# Designing a Minibinder Against a Basic, Partly Greasy Surface

The target is a putative endonuclease from Bacteroidota; the sequence shown may be only one domain of it. The binder is a 90-residue helical minibinder.

Target sequence: MQKSWVYIITNKNSTVLYTGVTSNLQKRMFEHKSKVNKSFAAKYNCEKLVYLQEFSDVTQAIEYEKKIKAGNRARKEKLVNAQNPDWIDLSKDMILG

Starting binder sequence: DDLDNFKFDSPEELRNRLLSVLRKEEEEFDFRPEVLEKIKTYIRKRRDRGIRTVKDFRKFIKDNAPDDIGEVLNGLADDVKEQVEAEQQQ

This is the structural model for those sequences.
């Protein structure tokens, strides 16, 4: 069973939110924090994982990501606040080191 | 890179390019509304009149913008430079 995740990342001051989807969450979060690729998220230092939703079906994850991206910032903030009201970095335990 | 010194035909052209890039960024990212409005204000300010290069725009940002606003403004300047580079390569 291949798991997939829809996630929201932000920068230190939470001025910018980015929504993404992945089937390899640990690798994706490492890539964002290391800035090894020149993604849009790296441009604004979006390293802090503030929202996470797991799916057992990648198609459902992709559909959910599209729904979230289509919404405004206030709707994304509601999702974050419900799951992670303190806006802590949920990926803190994912980094080996 | 000398593209920071590329001289646009007018300060208005540079301003319009920065606003155009920002509009594309809004499609991919969700900015805090009050931050977005400040970014637009810095791009439109009359105090940047006479600014026709990315280099002079970066100096304006360094002298006038808070760090979080400045970070975004410099990213937009980088995008404008990439557009100019691509146009010169056809």
């Amino acid at each position: 069973m291949q798991k997939s995740w829809v996630y929201i990342i932000t920068n230190k001051n939470s001025t910018v939110l980015y929504t993404g989807v992945t089937s390899n969450l640990q690798k994706r979060m490492f890539e964002h924090k290391s800035k090894v690729n020149k993604s849009f998220a790296a441009k604004y230092n979006c390293e802090k994982l503030v929202y996470l939703q797991e799916f057992s079906d990648v198609t459902q994850a992709i559909e959910y990501e599209k729904k979230i991206k289509a919404g405004n910032r206030a709707r994304k903030e509601k999702l974050v606040n419900a799951q992670n009201p303190d806006w802590i970095d949920l990926s803190k335990d994912m980094i080996l080191g | 890179d000398d593209l920071d010194n590329f001289k646009f035909d007018s300060p208005e052209e540079l301003r319009n390019r920065l606003l155009s890039v920002l509009r594309k960024e809004e499609e991919e990212f969700d900015f805090r509304p009050e931050v977005l409005e400040k970014i637009k204000t810095y791009i439109r300010k009359r105090r940047d009149r006479g600014i026709r290069t990315v280099k002079d725009f970066r100096k304006f940002i360094k002298d006038n913008a808070p760090d979080d606003i400045g970070e975004v403004l410099n990213g937009l300047a980088d995008d404008v430079k990439e557009q100019v580079e691509a146009e010169q390569q056809q």

The site poses a mixed chemical problem. Its target helices carry the positive charges K43, K69, R73 and K76, with K38 in a loop nearby, and so invite acidic partners. Among these charges sit the aromatic rings of F40 and Y44 and the greasy side chains of L17 and V16, which prefer nonpolar cover. Around them, loop residues such as N11, N13, T15 and N45 offer hydrogen-bonding groups. A binder must serve all three demands at once, and the starting design has no confidently predicted pose.

Structures and outcomes alike are computed, not measured: each reported effect rests on how a structure prediction model scores the interface. Whether any of these designs binds in reality is unknown.

Each trial modifies the incumbent, the best design so far. A variant replaces the incumbent only if it is predicted to be better.

## 1. Trial 1: E25L

With E25L, predicted binding comes out stronger than for the incumbent, and L25 is carried forward. Position 25 lies in the binder's helix 1. The starting design gives no reliable contacts for E25, so there is no earlier interface to compare. In the new model, L25 rests against the target's F40. A likely reason for the gain is polarity: a nonpolar leucine suits an aromatic ring better than a charged glutamate does.

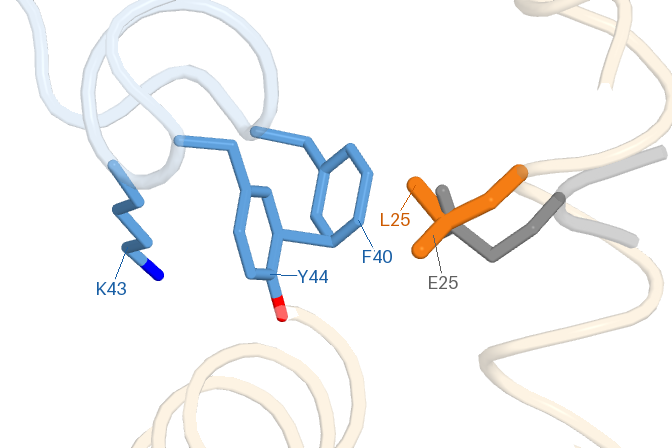
Close-up of E25L with target residues F40, K43 and Y44; the old side chain is gray, the new one orange and the target's residues blue. These views use one predicted model apiece and draw its polar contacts as dashes; the text goes by what most predictions agree on, which may be fewer bonds.

## 2. Trial 2: E28D/F31I/P33G/E71L

If E28D/F31I/P33G/E71L is made, binding to the target is predicted to be poorer, and the incumbent stays. In the incumbent, E28 at the end of helix 1 lightly touches the target's L17 and Y18, loop residue F31 covers V16, and E71 in helix 4 grazes Y44 and N45. P33, at the start of helix 2, has no lasting contact. The variant yields no trustworthy pose, so the loss cannot be assigned to one substitution. E71L may contribute, since it puts a greasy side chain near the polar N45.

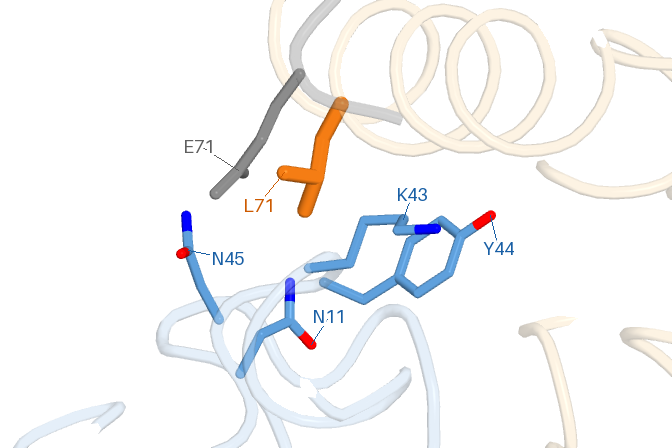
Close-up of E71L with target residues N11, K43, Y44 and N45.

## 3. Trial 3: D30M

The binder with D30M is predicted to bind the target less avidly than the incumbent, so D30 is kept. This loop residue is busy: its backbone pairs with the backbone of the target's L17 and hydrogen-bonds to R73, while its side chain lies against R73 and K76 and forms a salt bridge with K76. With M30, the model no longer finds a confident pose. Methionine has no charge to offer K76, which may account for the loss in this version of the loop.

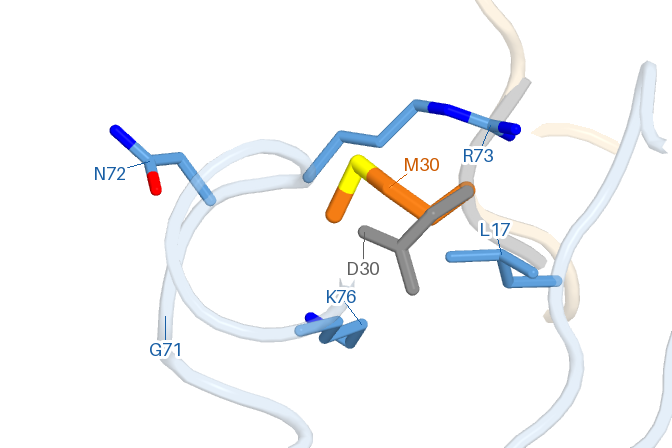
Close-up of D30M with target residues L17, G71, N72, R73 and K76.

## 4. Trial 4: D30Q

If you make D30Q in this binder, predicted binding to the target goes down, and D30 again stays. The contacts at stake are those of the previous trial: the backbone links to L17 and R73, and the salt bridge with K76. Glutamine is polar but uncharged, and the pose is again lost. Together, the two trials suggest that polarity alone does not replace the negative charge in this setting.

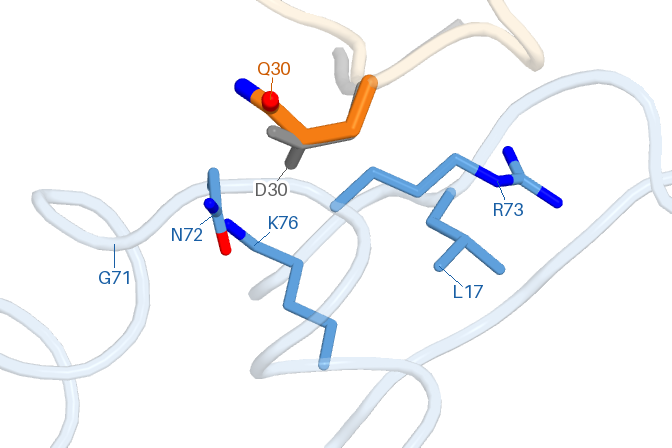
Close-up of D30Q with target residues L17, G71, N72, R73 and K76.

## 5. Trial 5: F31Y/D68N/G75K/D79E

Entry for the F31Y/D68N/G75K/D79E variant of this binder. Predicted verdict: severely impaired binder, and none of the four is kept. In the incumbent, F31 covers the target's V16, and three helix 4 residues contribute: D68 lightly touches N13, the backbone of G75 hydrogen-bonds to Y44, and D79 forms a salt bridge with K43. The variant has no confident pose, and the trial cannot separate the four effects. One suspect is G75K, which brings a positive charge towards a site that is already basic.

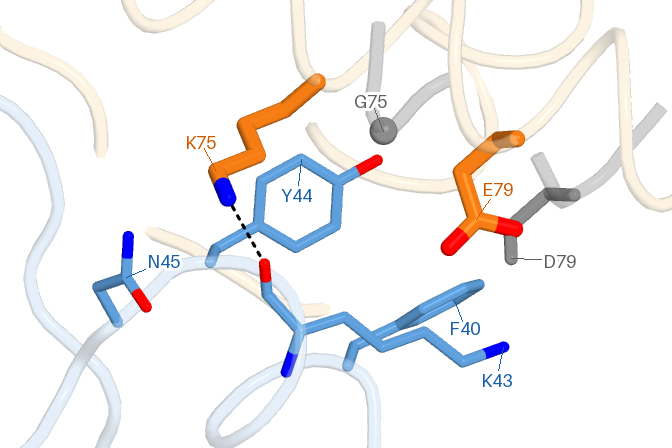
Close-up of D79E and G75K with target residues F40, K43, Y44 and N45.

## 6. Trial 6: R32V

In silico, the R32V variant's predicted affinity is on par with the incumbent's, and R32 stays. In the loop before helix 2, the R32 side chain hydrogen-bonds to the backbone of the target's N13 and S14, but it also sits close to R73, which has the same charge. V32 gives up those hydrogen bonds and the like-charge clash together. It keeps the backbone pairing with T15 and the packing against T15 and R73. The loss and the relief may roughly cancel.

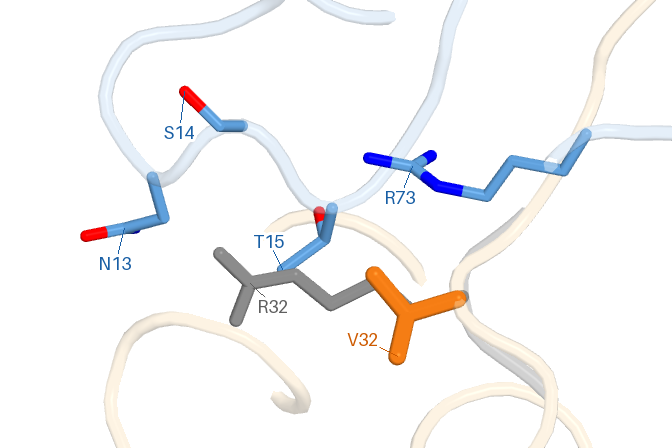
Close-up of R32V with target residues N13, S14, T15 and R73.

## 7. Trial 7: F29G/F31I/R32D/D79E

With F29G/F31I/R32D/D79E, predicted binding comes out far stronger than for the incumbent, and all four substitutions are carried forward. Three fall in the loop, and the interface rearranges. F29 had covered the target's V16, Y18, F40 and A41; G29 instead makes a backbone hydrogen bond to K76. I31 only lightly touches T15 and R73. D32 loses the arginine's hydrogen bonds to N13 and S14 but keeps the backbone pairing with T15. In helix 4, E79 trades the salt bridge with K43 for packing on K43 and Y44 and a hydrogen bond to Y44.

Elsewhere, the backbone of E28 now bonds to K76, E71 bonds to N45, and D78 packs against K43. D30 no longer packs on R73 and K76, and G75 loses its bond to Y44. The credit belongs to the set. Placing a negative charge at 32 in a basic site may help, though removing the positive one, as in R32V, changed little.

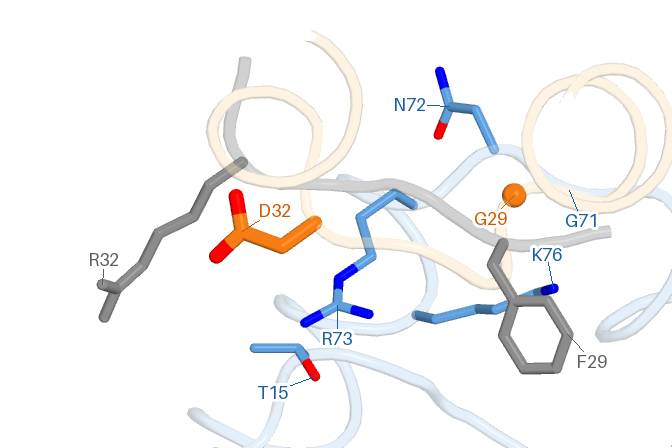
Close-up of F29G and R32D, with the old binder laid onto the new pose, and target residues T15, G71, N72, R73 and K76.

## 8. Trial 8: D30M

If D30M is made in this new incumbent, binding to the target is predicted to be better, and M30 is carried forward. The same substitution fared worse in the earlier loop. Here D30 packs against the target's F40, forms a salt bridge with K76, and makes backbone hydrogen bonds with L17 and R73. M30 keeps both backbone links and the contact with F40, and adds packing on L17. It gives up the salt bridge, and D32 stops packing on T15. Nonpolar cover for L17 and F40 probably outweighs the lost charge pair in this context.

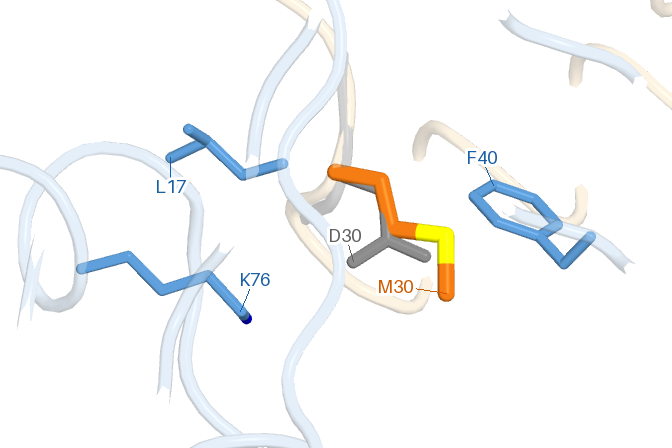
Close-up of D30M with target residues L17, F40 and K76.

## 9. Trial 9: Q89N

The binder with Q89N is predicted to bind the target as avidly as the incumbent, which stays in place. Residue 89 is near the end of helix 4 and has no lasting contact with the target before or after. A slightly shorter side chain of the same polarity has little to disturb there.

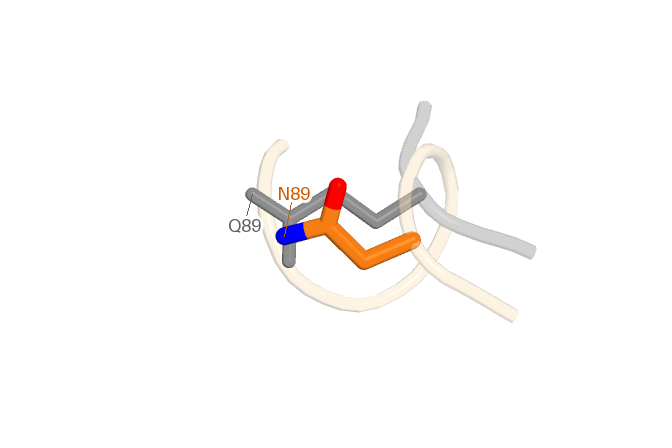
Close-up of Q89N, with no target residue near enough to be drawn.

## 10. Trial 10: D67E

If you make D67E in this binder, predicted binding to the target stays put, and D67 is retained. This helix 4 position also lacks a steady target contact with either residue. The substitution preserves the negative charge and only lengthens the side chain, which fits the flat result.

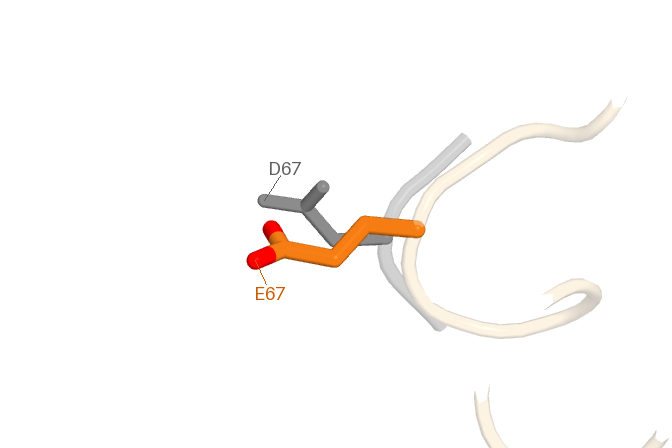
Close-up of D67E, with no target residue near enough to be drawn.

## 11. Trial 11: I31T

Entry for the I31T variant of this binder. Predicted verdict: impaired binder, so I31 stays. In the loop, I31 only lightly touches the target's T15 and R73. T31 gains a side-chain hydrogen bond to the backbone of T15, and G29 gains a backbone pairing with R73. In exchange, D32 loses its backbone pairing with T15, and V35 in helix 2 no longer packs on T15. The new polar contacts apparently do not repay the losses next door.

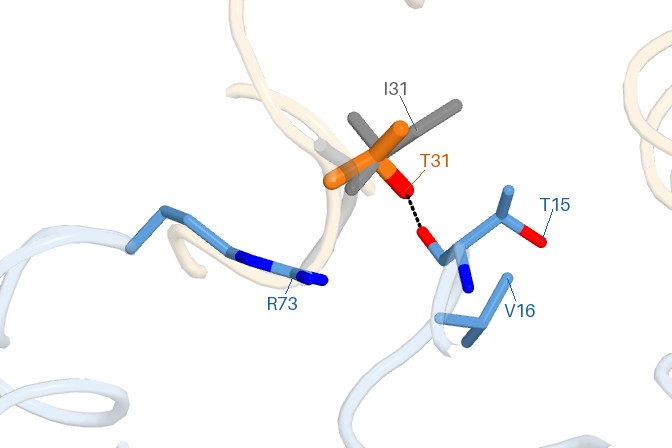
Close-up of I31T with target residues T15, V16 and R73.

## 12. Trial 12: E82D

In silico, the E82D variant's predicted affinity is on par with the incumbent's, and E82 is kept. E82 in helix 4 forms a salt bridge with the target's K43, and D82 forms it too. M30 also gains packing on Y18, without a visible benefit. The shared negative charge is probably what counts at this position.

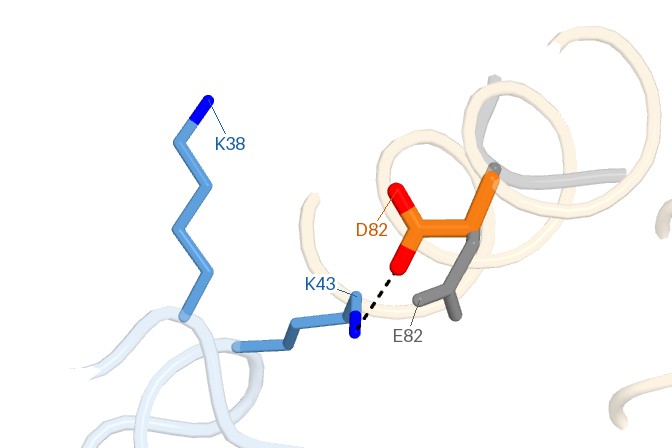
Close-up of E82D with target residues K38 and K43.

## 13. Trial 13: L3Y

With L3Y, predicted binding comes out about equal to the incumbent's, and L3 stays. The residue lies in the loop at the start of the binder and has no steady contact with the target in either form. Even a change from leucine to a larger, aromatic tyrosine matters little, presumably because the site is out of reach.

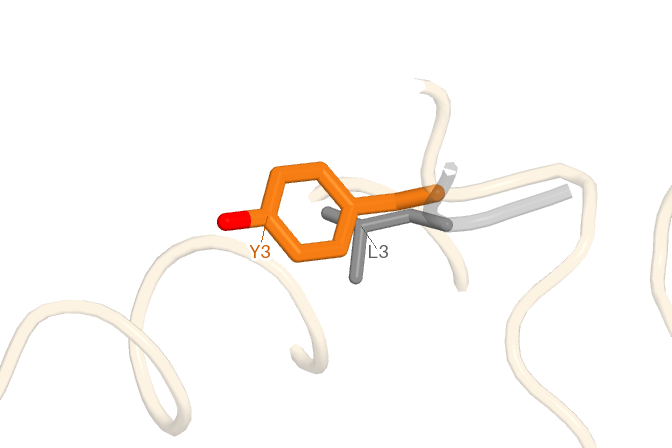
Close-up of L3Y, with no target residue near enough to be drawn.

## 14. Trial 14: Y42F

If Y42F is made, binding to the target is predicted to be comparable, and Y42 is retained. Position 42 is in helix 2, without a lasting target contact before or after. The substitution removes a hydroxyl group but keeps the ring. D32 regains packing on T15, yet this brings no clear predicted advantage.

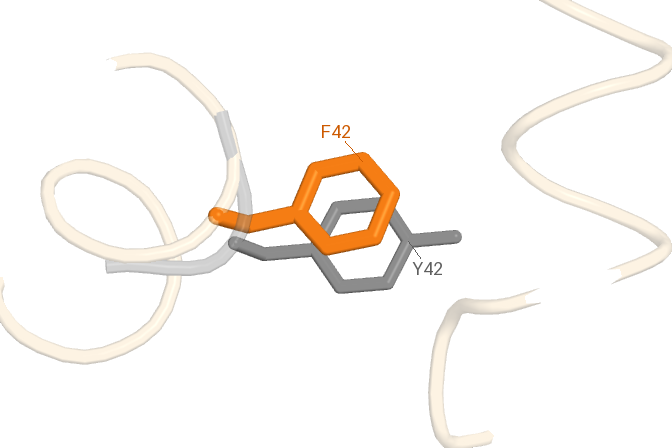
Close-up of Y42F, with no target residue near enough to be drawn.

## 15. Trial 15: L76M

The binder with L76M is predicted to bind the target as avidly as the incumbent, so L76 stays. In helix 4, L76 packs against the target's Y44. M76 does the same and adds a backbone hydrogen bond to Y44, while D32 packs on T15 again. Both side chains are nonpolar and similar in size, which may explain why they are interchangeable here.

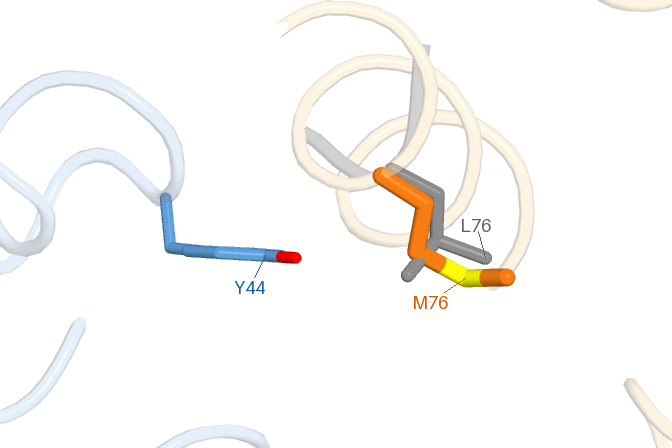
Close-up of L76M with target residue Y44.

## 16. Trial 16: E28D/G75N/D78E/E82A

If you make E28D/G75N/D78E/E82A in this binder, predicted binding to the target goes down sharply, and the incumbent stays. Before the change, the backbone of E28 hydrogen-bonds to the target's K76, G75 brushes K43 and Y44, D78 packs on K43, and E82 forms a salt bridge with K43. Afterwards there is no confident pose. The effects cannot be separated, but E82A removes the charge that E82D preserved, so it is a plausible contributor.

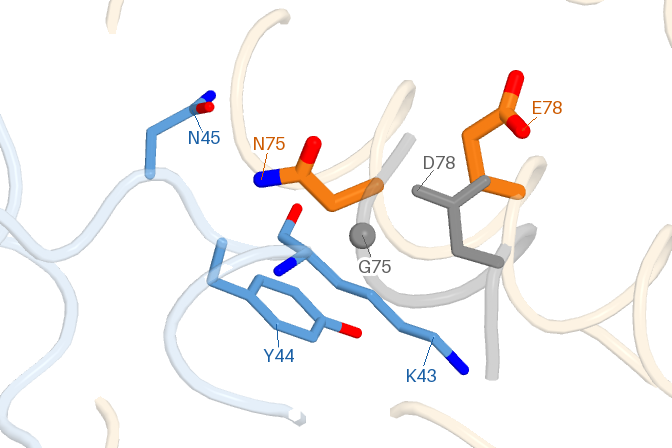
Close-up of G75N and D78E with target residues K43, Y44 and N45.

## 17. Trial 17: E28K/I31A/D32E/G75L

Entry for the E28K/I31A/D32E/G75L variant of this binder. Predicted verdict: severely impaired binder, and nothing is carried forward. The incumbent relies here on backbone hydrogen bonds from E28 to the target's K76 and between D32 and T15, with lighter touches from I31 and G75. The model finds no dependable pose for the variant. E28K may hurt by setting a positive charge near K76, but the trial does not isolate it.

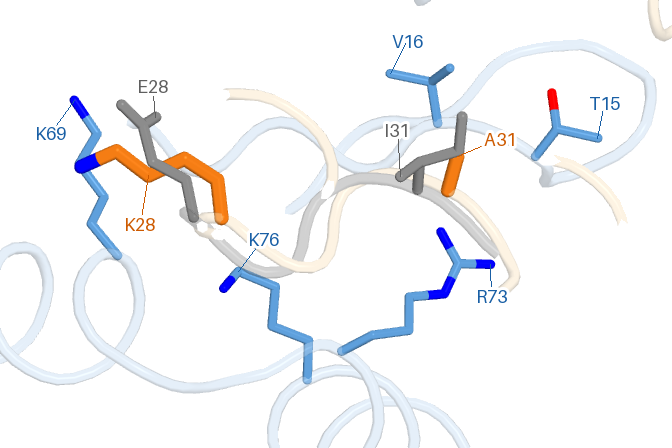
Close-up of E28K and I31A, with the variant laid onto the earlier design's pose, and target residues T15, V16, K69, R73 and K76.

## 18. Trial 18: L76W

In silico, the L76W variant's predicted affinity declines steeply relative to the incumbent's, and L76 stays. W76 still packs on the target's Y44, and M30 even gains packing on Y18, so the listed contacts do not explain the drop. Tryptophan's bulk is a possible cause, given that the smaller methionine is tolerated at the same position.

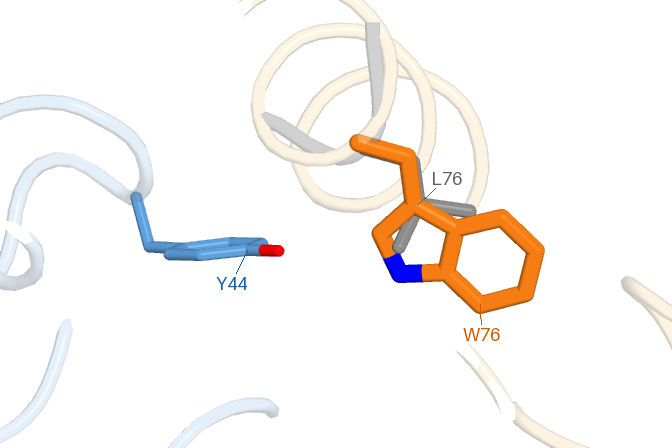
Close-up of L76W with target residue Y44.

## The final design

The best design is the incumbent from trial 8, which carries E25L/F29G/D30M/F31I/R32D/D79E. It is predicted to bind far better than the starting design, and its modelled interface is confident.

Final binder sequence: DDLDNFKFDSPEELRNRLLSVLRKLEEEGMIDPEVLEKIKTYIRKRRDRGIRTVKDFRKFIKDNAPDDIGEVLNGLADEVKEQVEAEQQQ

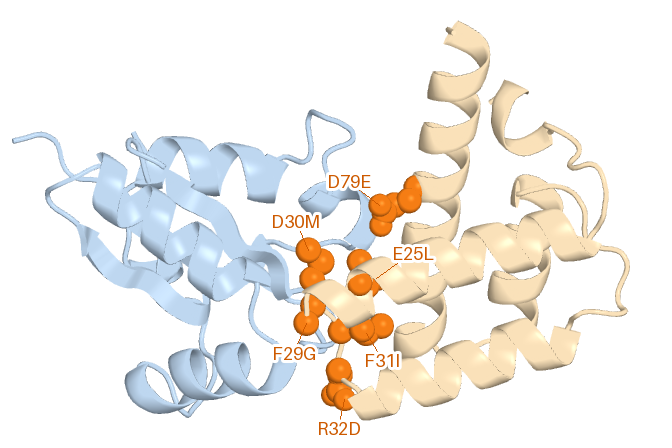
The whole final complex, with the target pale blue, the binder pale orange and the side chains that differ from the start shown as orange spheres.

## What this target wants from a binder

The predictions favor nonpolar side chains over the target's F40, Y44 and L17. Leucine at 25 is the clearest case, because it was tested alone. Leucine or methionine serves at 76, but tryptophan does not. Methionine at 30 is favored only in the rebuilt loop; in the earlier loop, aspartate was better than either methionine or glutamine.

That loop, residues 29 to 32, appears to work largely through its backbone, which reaches L17, T15, R73 and K76. Glycine at 29, isoleucine at 31 and aspartate at 32 arrived together with E79, so their separate shares are unknown. Only the preference for isoleucine over threonine at 31 was isolated.

Along helix 4, the predictions favor acidic residues facing K43, Y44 and the asparagines. E82 pairs with K43, and aspartate does so equally well. E79 and D78 lie against K43, and E71 hydrogen-bonds to N11 and N45. Replacing E71 with leucine or E82 with alanine was tried only within losing groups, so caution is warranted there rather than certainty. The same holds for G75, where lysine, asparagine and leucine each appeared in a losing group.

What to avoid follows from the surface: added positive charge near K43, R73 and K76 is a reasonable suspect, though never tested alone, and a bulky ring at 76 is predicted to be costly. Positions 3, 42, 67 and 89 do not touch the target, and the single changes tried there made little predicted difference. Effort is better spent on the loop and on the contacting faces of helices 1 and 4.